The target is the Htaa protein from Saccharothrix, in a sequence that may be a single domain of it. The binder is a minibinder of 80 residues. It covers a stretch of target surface built mostly from strands, with loops at the margins. That surface is mixed: small hydrophobic patches lie among threonines and glutamines, and a few charged side chains stand between them. A good partner therefore has to offer grease, hydrogen bonds and charge, each in its proper place. Structures and outcomes alike are computed, with each label resting on how well a predicted interface scores, and nothing here is measured.

Target sequence: MTVFSSTSAAPSAARLTAQPLAGHAGGDFRLSGEGYPAHGRVLFTFHGGQIGETTADAAGRFAGVPVRVPDSFGDSAPGTQFTIGATSGPIYAETTFVITR
Starting binder sequence: SNDSDMLTLEEAKLVVRAMYNSVKDGLPKGEFDALKKEAKEFLDKAKNSKTPVTKTFDLKAKGKNMTPILSVKPGKEEES

Predicted structure:
Amino acid sequence: MTVFSSTSAAPSAARLTAQPLAGHAGGDFRLSGEGYPAHGRVLFTFHGGQIGETTADAAGRFAGVPVRVPDSFGDSAPGTQFTIGATSGPIYAETTFVITR
Amino acid sequence: SNDSDMLTLEEAKLVVRAMYNSVKDGLPKGEFDALKKEAKEFLDKAKNSKTPVTKTFDLKAKGKNMTPILSVKPGKEEES
């Protein structure tokens, strides 16, 4: 099947995964990704605010990078969702994180 | 083996609700209804399970580049 699924077709085909994808302000979670520039610096955002960074490996991947939900979100109602972004140059991917308090 | 990598049932319900909100305007109604049924069955299974229940939801329809993986841990003890 060479027509689909194997395509990191566009620059925006990078993938970002959060684990767990829910938690509380001040809590830790981990980010993994692929499709980023090899050895590229990847900047992580939580609701637009920087929460960390990493360097992608030679395969354009990173795995299990620890980050933390900023304490400033401690007043969010349970169920509130926020966008996590990961950017390296023109390459961007995002995922959703849910505050569960 | 990390409980911190898993959700409680209550957390899973919140994540499922957030998932609905993120896609409800972007999916045809039939596909959205199928997603709701799938998620409800997952939550029911997790509610009644003595072992962790894991499901990957494919949200790449309508351009969402997300495949959230929900792992729900069993409660501390059975409720029955």
């Amino acid at each position: 099947m060479t027509v689909f699924s194997s395509t990191s077709a566009a620059p925006s085909a990078a993938r970002l995964t959060a684990q767990p994808l829910a938690g509380h302000a001040g809590g830790d979670f981990r980010l993994s990704g692929e499709g980023y520039p090899a050895h590229g610096r990847v900047l992580f955002t939580f609701h637009g605010g920087q929460i960390g960074e990493t360097t992608a490996d030679a395969a354009g991947r990173f795995a299990g990078v620890p980050v933390r939900v900023p304490d400033s979100f401690g007043d969010s109602a349970p169920g509130t969702q926020f966008t996590i972004g990961a950017t390296s140059g023109p390459i961007y991917a995002e995922t959703t994180f849910v505050i569960t308090r | 083996s990390n409980d911190s990598d898993m959700l409680t049932l209550e957390e899973a319900k919140l994540v499922v609700r957030a998932m609905y909100n993120s896609v409800k305007d972007g999916l045809p109604k039939g596909e959205f209804d199928a997603l709701k049924k799938e998620a409800k069955e997952f939550l029911d299974k997790a509610k009644n399970s003595k072992t962790p229940v894991t499901k990957t939801f494919d949200l790449k329809a309508k351009g969402k580049n997300m495949t959230p993986i929900l792992s729900v841990k069993p409660g501390k003890e059975e409720e029955s």

In the starting design, helix 1 of the binder carries much of the contact. Its Glu11 hydrogen-bonds to target Thr100, Leu14 rests on the same threonine, Val15 sits against target Leu21 and Val98, and Ala18 lies on target Gln81. Before the helix, Leu7 covers target Ala22. On strand 2, Met66 meets target Thr95 and Leu70 meets target Leu21. One feature looks unfavorable: binder Lys60 sits close to target Arg15, and both are positive. This design is the first incumbent, and every candidate is compared with the incumbent of its moment.

## Asn65→Ile

The first candidate carries one substitution on strand 2, Asn65→Ile. It is predicted to leave the stability of the complex about unchanged, so the incumbent stays. Asn65 only grazes target Ser12, Ala14 and Glu94, and Ile65 holds no steady contact at all. The binder also shifts in its pose, and Met66 loses target Thr95. Since Asn65 contributes little here, its loss probably costs little.

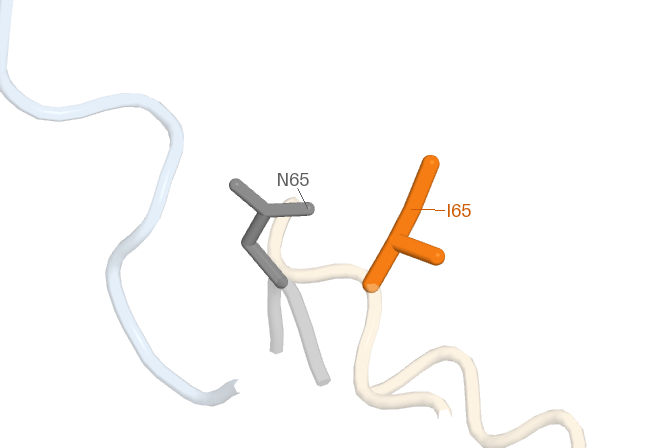
Close-up of Asn65→Ile, with the old binder laid onto the new pose, the old side chain gray and the new one orange; target residues are blue in these views, but none is close enough to be drawn here. Each close-up shows one of several predicted models, with close polar atoms joined by dashes; the description keeps to bonds found in a majority of the models.

## Leu14→Phe

In the middle of helix 1, the substitution is Leu14→Phe. This candidate is predicted to destabilize the complex, and the incumbent is kept. Leu14 rests on target Thr100, whereas the model finds no reliable placement for a binder with Phe14. The larger aromatic ring may simply be too bulky for the space that leucine fills.

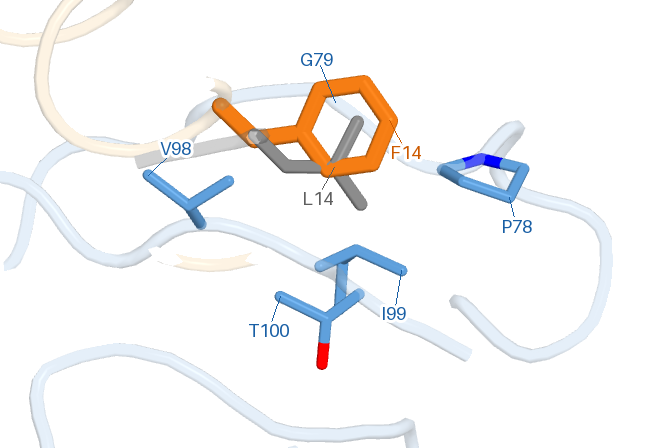
Close-up of Leu14→Phe beside target Pro78, Gly79, Val98, Ile99 and Thr100.

## Ile69→Leu

The next substitution, Ile69→Leu, is on strand 2. No real change in the stability of the complex is predicted, and the incumbent remains. Ile69 lightly touches target Leu21; Leu69 does the same and also brushes target Gln19. The two side chains are equal in size and both greasy, which likely explains the near tie.

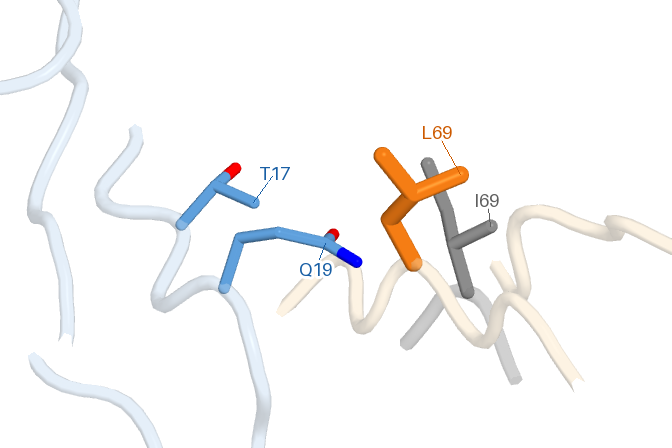
Close-up of Ile69→Leu beside target Thr17 and Gln19.

## Glu11→Gln with Asn65→Ile

Two substitutions arrive together: Glu11→Gln on helix 1 and Asn65→Ile on strand 2. The pair is predicted to destabilize the complex, so the incumbent stands. Glu11 hydrogen-bonds to target Thr100 and Asn65 makes only light contacts, but the new pose is too uncertain to show what replaces them. Ile65 alone is close to neutral, so suspicion falls on Gln11 or on the combination. Glutamine can still hydrogen-bond but has lost the negative charge, which may matter here.

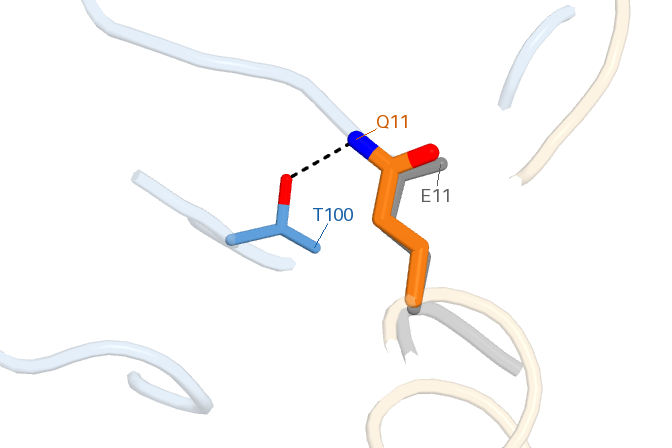
Close-up of Glu11→Gln beside target Thr100.

## Asp5→Ser with Glu11→Arg

This candidate combines Asp5→Ser, in the loop before helix 1, with Glu11→Arg on the helix. It is predicted to destabilize the complex, and the incumbent is retained. Asp5 touches target Gln19 and Pro20 only lightly, while Glu11 holds target Thr100; neither new side chain can be placed dependably. Arg11 would put a positive charge near target Arg101, a plausible source of repulsion, though the pair does not show which substitution does the harm.

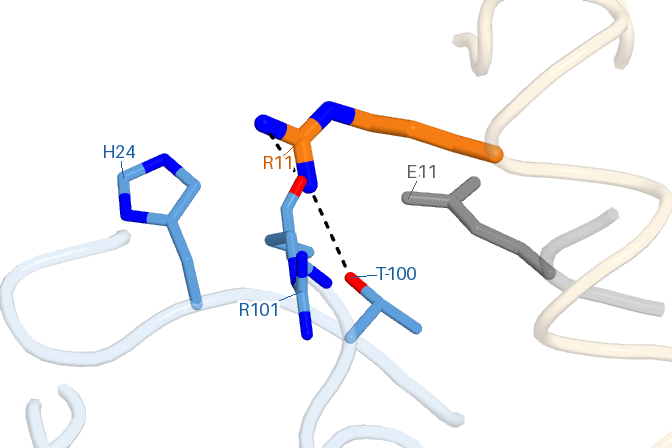
Close-up of Glu11→Arg beside target His24, Thr100 and Arg101.

## Ser4→Leu with Leu70→Met

Here Ser4→Leu, near the start of the binder, is joined by Leu70→Met on strand 2. Together they are predicted to destabilize the complex, which leaves the incumbent in place. Ser4 merely skims target Pro20, while Leu70 sits against target Leu21. With no trustworthy pose for the candidate, the contacts cannot explain the loss or divide it between the two positions.

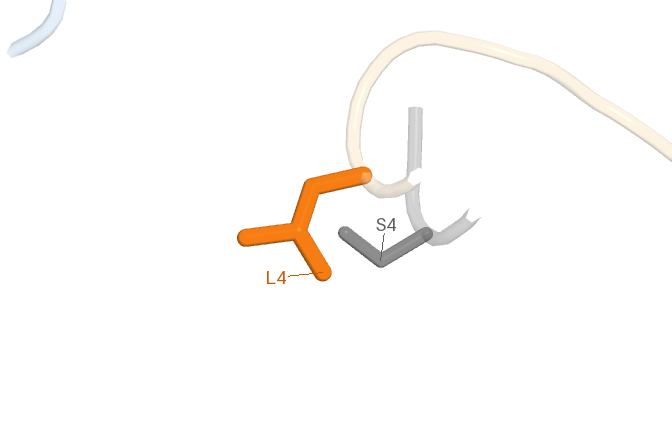
Close-up of Ser4→Leu, with no target residue close enough to be drawn.

## Val15→Leu with Met19→Thr

Both substitutions in this candidate, Val15→Leu and Met19→Thr, fall on helix 1. The complex is predicted to be destabilized, and the incumbent carries on. Val15 covers target Leu21 and Val98, and Met19 lightly touches target Gln81. The model is unsure where the new side chains go. Threonine is smaller and more polar than methionine, and leucine is larger than valine; either change could disturb the fit, and nothing here separates them.

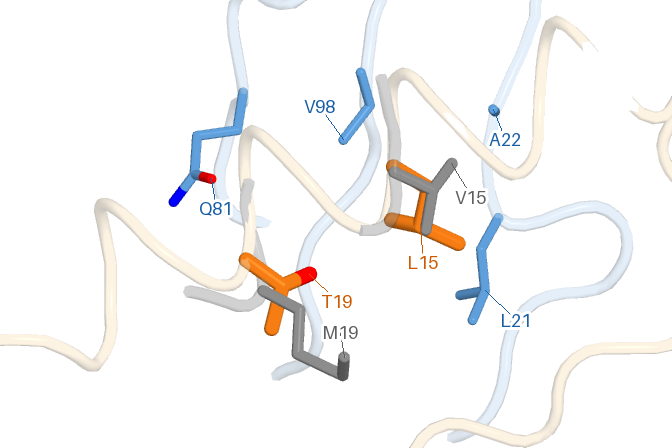
Close-up of Val15→Leu and Met19→Thr beside target Leu21, Ala22, Gln81 and Val98.

## Met66→Lys

On strand 2, the substitution Met66→Lys exchanges a greasy side chain for a charged one. The predicted stability of the complex stays about the same, and so does the incumbent. Met66 lies on target Thr95, while Lys66 lightly touches target Glu94 and Thr96. Attraction between the lysine and the negative glutamate may make up for the hydrophobic contact that is lost.

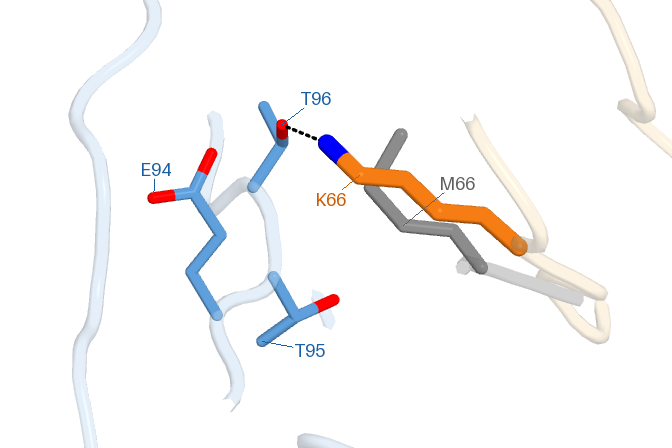
Close-up of Met66→Lys beside target Glu94, Thr95 and Thr96.

## Asp5→Met with Asn65→Leu

Asp5→Met in the loop is tried with Asn65→Leu on strand 2. This candidate is predicted to destabilize the complex, and the incumbent is not replaced. Asp5 and Asn65 both make light contacts, the first with target Gln19 and Pro20, the second with target Ser12, Ala14 and Glu94. Both replacements are hydrophobic, and Met5 gives up a negative charge near target Arg30. That may contribute, but the pose is unreliable and the effects are not separated.

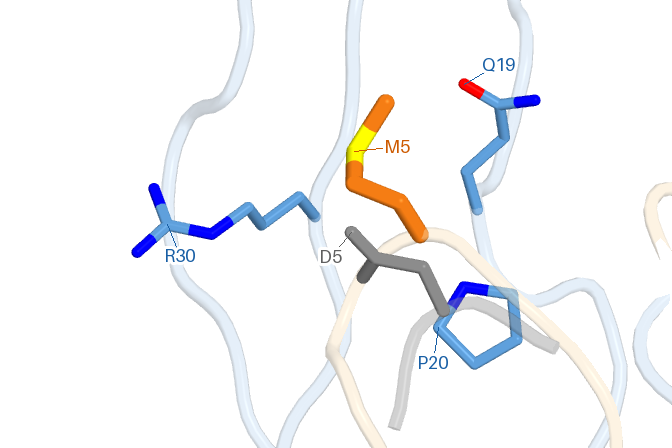
Close-up of Asp5→Met beside target Gln19, Pro20 and Arg30.

## Asp5→Glu

A single substitution, Asp5→Glu, now tests the loop position alone. It is predicted to destabilize the complex, so the incumbent holds. The negative charge is kept, which means charge alone cannot account for the result. Glutamate is longer than aspartate, and that extra length may not suit the light contacts with target Gln19 and Pro20, although the new pose is too uncertain to confirm it.

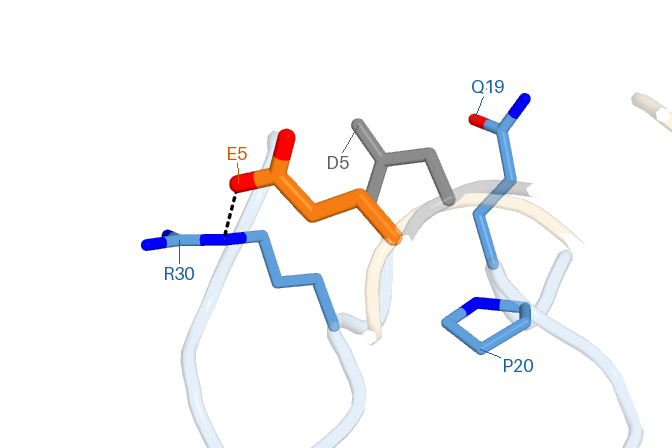
Close-up of Asp5→Glu beside target Gln19, Pro20 and Arg30.

## Ser4→Asn with Asn65→His

Ser4→Asn, near the start of the chain, is combined with Asn65→His on strand 2. The pair is predicted to make little difference to the stability of the complex, and the incumbent stays. Ser4 and Asn65 touch the target only lightly, and their replacements keep no lasting contact as the binder shifts. Weak contacts at both positions would explain why little is lost.

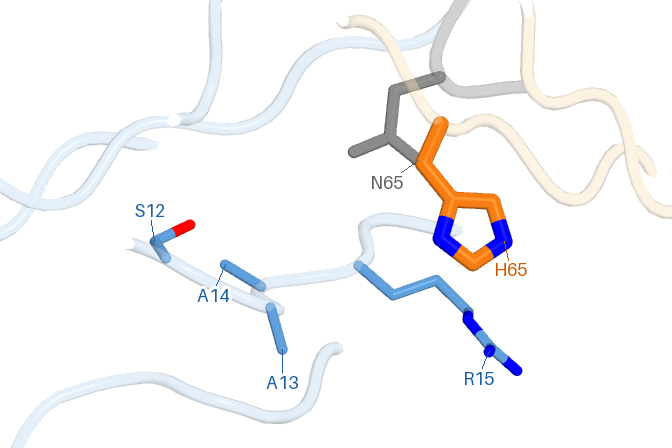
Close-up of Asn65→His beside target Ser12, Ala13, Ala14 and Arg15.

## Leu7→Phe with Met66→Leu

The loop substitution Leu7→Phe comes with Met66→Leu on strand 2. Destabilization of the complex is predicted, and the incumbent is kept. Leu7 rests on target Ala22 and Met66 on target Thr95, but the candidate has no dependable pose. Position 66 accepts even lysine when changed alone, which hints that the bulkier Phe7 is the problem; the pair cannot settle it.

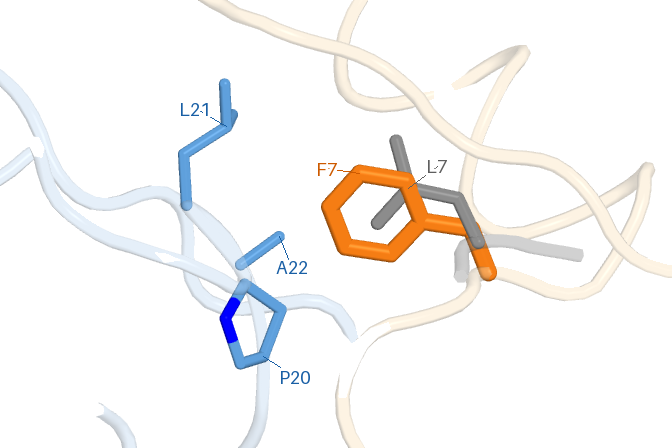
Close-up of Leu7→Phe beside target Pro20, Leu21 and Ala22.

## Leu14→Ile

Position 14 on helix 1 returns with the substitution Leu14→Ile. The complex is predicted to be about as stable as before, and the incumbent remains. Ile14 keeps the contact with target Thr100, as expected of a side chain equal in size to leucine. Elsewhere, Glu11 gains a salt bridge with target Arg101, while Ala18 gains a backbone hydrogen bond to target Gln81 and a contact with target Val98. Why these additions bring no predicted benefit is not clear from the contacts.

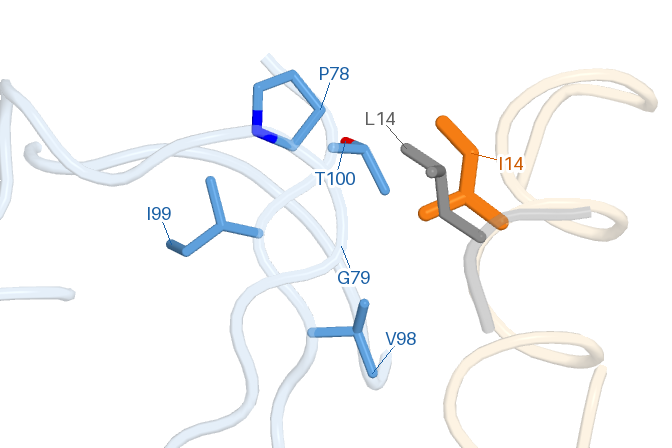
Close-up of Leu14→Ile beside target Pro78, Gly79, Val98, Ile99 and Thr100.

## Pro68→Phe

The substitution Pro68→Phe is on strand 2. It is predicted to stabilize the complex by a large margin, and this candidate becomes the incumbent. Pro68 barely reaches target Leu21, whereas Phe68 lies firmly against both Leu21 and Thr96 of the target. Its large hydrophobic ring probably buries more of this surface. On helix 1, Glu11 now meets target Ala22, and both the Ala18 backbone and Asn21 hydrogen-bond to target Gln81. Met66 and Leu70 lose their contacts with target Thr95 and Leu21, so the predicted gain comes despite some losses.

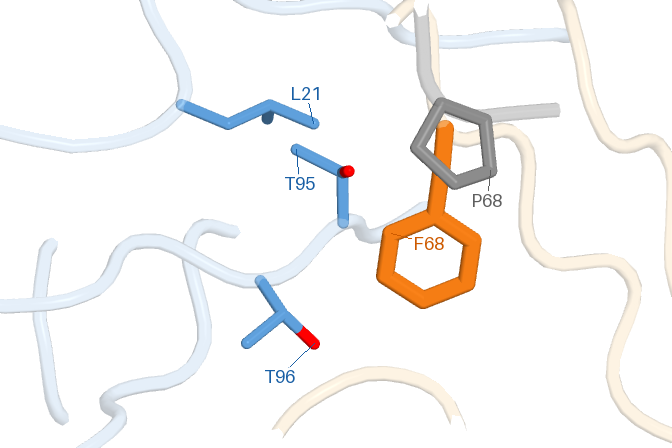
Close-up of Pro68→Phe beside target Leu21, Thr95 and Thr96.

## Ala18→Gln with Lys64→Ile

Built on the Phe68 design, this candidate carries Ala18→Gln on helix 1 and Lys64→Ile on strand 2. It is predicted to destabilize the complex strongly, and the incumbent stays. Gln18 hydrogen-bonds to the backbone of target Gly79 and touches target Gln81 and Val98, but Ala18's backbone bond to Gln81 is gone, as is Asn21's bond to that residue. Lys64 forms a salt bridge with target Glu94; Ile64 lies against Glu94 and Tyr92 without any charge to offer. Losing that attraction is a likely cost, but the shares of the two substitutions remain unknown.

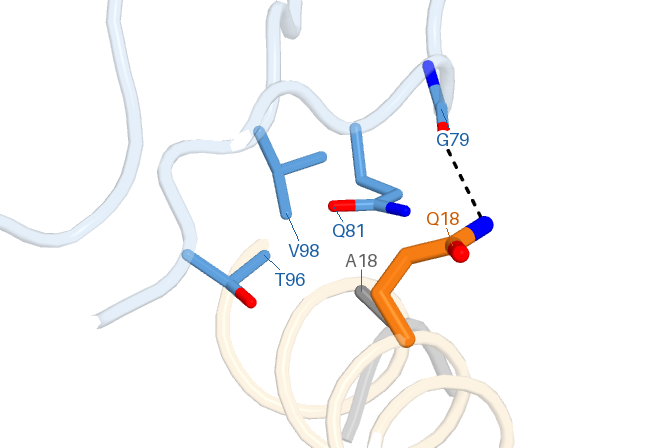
Close-up of Ala18→Gln beside target Gly79, Gln81, Thr96 and Val98.

## Leu14→Ile with Ala18→Ile

Two helix 1 substitutions, Leu14→Ile and Ala18→Ile, are made together. The pair is predicted to be strongly destabilizing to the complex, so the incumbent is unchanged. Leu14 lies on target Gly79 and Thr100, and Ala18 sits snugly on target Gln81 with a backbone hydrogen bond to it. The new pose cannot be trusted. Ile14 alone is near neutral in the starting design, so the bulkier Ile18 is the likelier culprit, though not a proven one.

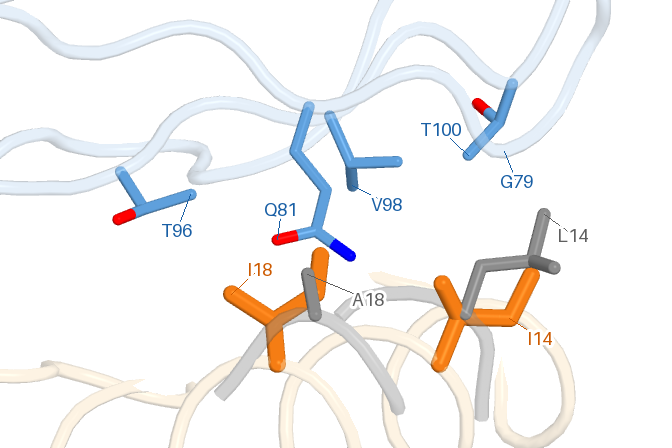
Close-up of Leu14→Ile and Ala18→Ile beside target Gly79, Gln81, Thr96, Val98 and Thr100.

## Glu11→Gln with Ile69→Leu

Glu11→Gln on helix 1 is paired with Ile69→Leu on strand 2. Together they are predicted to stabilize the complex, and the candidate becomes the incumbent. Gln11 keeps target Ala22 but gives up Thr100, while Leu69 holds target Thr17 and Gln19 just as Ile69 does. Around them, the backbones of Asn65 and Thr67 now hydrogen-bond with the backbone of target Glu94, and Met66 rests on that residue. Thr67 leaves target Arg15, and Ser71 loses a hydrogen bond to target Gln19. The added strand pairing may underlie the gain, but neither substitution can claim it alone.

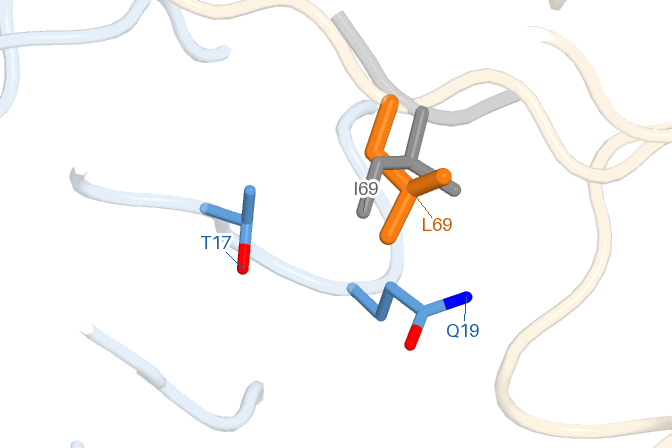
Close-up of Ile69→Leu beside target Thr17 and Gln19.

## Thr67→His

With Gln11, Phe68 and Leu69 in place, the single substitution Thr67→His is tried on strand 2. The complex is predicted to be strongly destabilized, and the incumbent stands. Thr67 touches target Thr17 and pairs with Glu94 through its backbone. His67 turns to target Arg15 instead, keeping only the backbone bond to target Thr95. The backbone bond between Asn65 and Glu94 also disappears, as does Met66's contact there. New contacts from Leu14 to target Gly79 and from Lys64 to Glu94 do not compensate. Histidine's larger ring probably disturbs the close strand pairing.

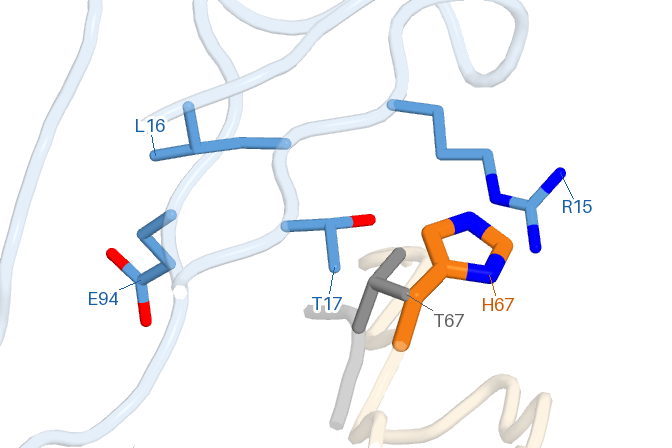
Close-up of Thr67→His beside target Arg15, Leu16, Thr17 and Glu94.

## Asp58→Arg with Leu69→Val

Asp58→Arg on strand 1 is combined with Leu69→Val on strand 2. This candidate is predicted to destabilize the complex, and the incumbent is retained. Asp58 forms a salt bridge with target Arg15; Arg58 only grazes that residue, and two positive charges should repel. Val69 keeps Leu69's contacts with target Thr17 and Gln19, so the charge reversal looks the likelier cause, without being isolated. The backbone bonds of Asn65 and Thr67 with target Glu94 are lost as well, despite new contacts from Leu14, Lys64 and Asn65.

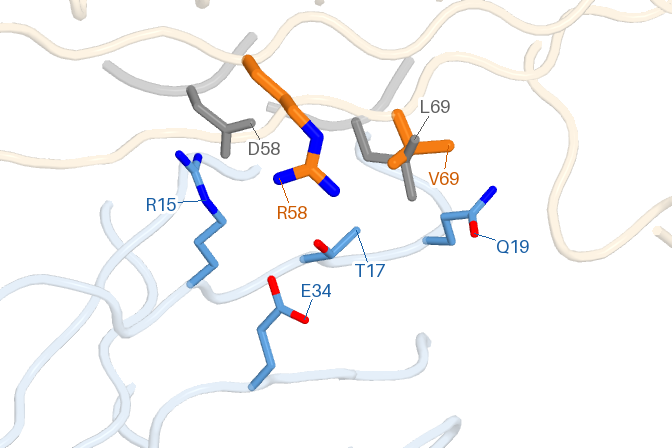
Close-up of Asp58→Arg and Leu69→Val beside target Arg15, Thr17, Gln19 and Glu34.

## The final design

The best design overall is the last incumbent, which differs from the start by Glu11→Gln, Pro68→Phe and Ile69→Leu. It is predicted to be far more stable in complex than the starting design, with a confidently modelled interface.

Final binder sequence: SNDSDMLTLEQAKLVVRAMYNSVKDGLPKGEFDALKKEAKEFLDKAKNSKTPVTKTFDLKAKGKNMTFLLSVKPGKEEES

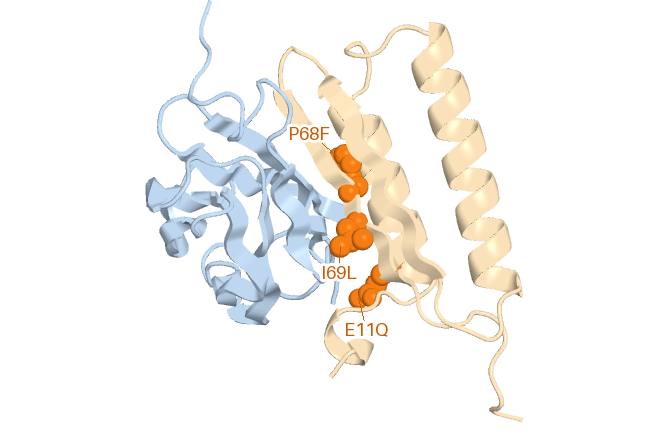
The whole final complex, with the target pale blue, the binder pale orange and the side chains that differ from the start shown as orange spheres.

## What this target wants from a binder

The predictions favor a large hydrophobic side chain at binder position 68, where phenylalanine covers target Leu21 and Thr96. This is the clearest lesson, because the substitution was made alone and its predicted effect is large. Beside it, Thr67 is best kept: it fits against target Thr17 while its backbone pairs with Glu94, and histidine is strongly disfavored. Position 69 wants a medium-sized greasy residue, with leucine and isoleucine close to equal in the starting design.

On helix 1, size matters. Position 14 accepts leucine or isoleucine in the starting design but not phenylalanine. Position 18 seems to need small alanine against target Gln81, since both larger replacements appear in strongly disfavored pairs, though never alone. Glutamine at 11 belongs to the final design, yet its own contribution stays open: it was disfavored beside Ile65 and favored beside Leu69, in different backgrounds.

Charge should answer charge. Asp58 suits target Arg15, and Lys64 suits target Glu94, although both were changed only in pairs. Asp5, which forms a salt bridge with target Arg30 in the final model, is best left alone, as even glutamate is disfavored. Positions 65 and 66 look tolerant in the starting design, but in the final one they lie along target Glu94, where that tolerance is untested.

What to avoid, then, is extra bulk on the helix, a positive charge facing target Arg15, and anything that disturbs the strand pairing with Glu94.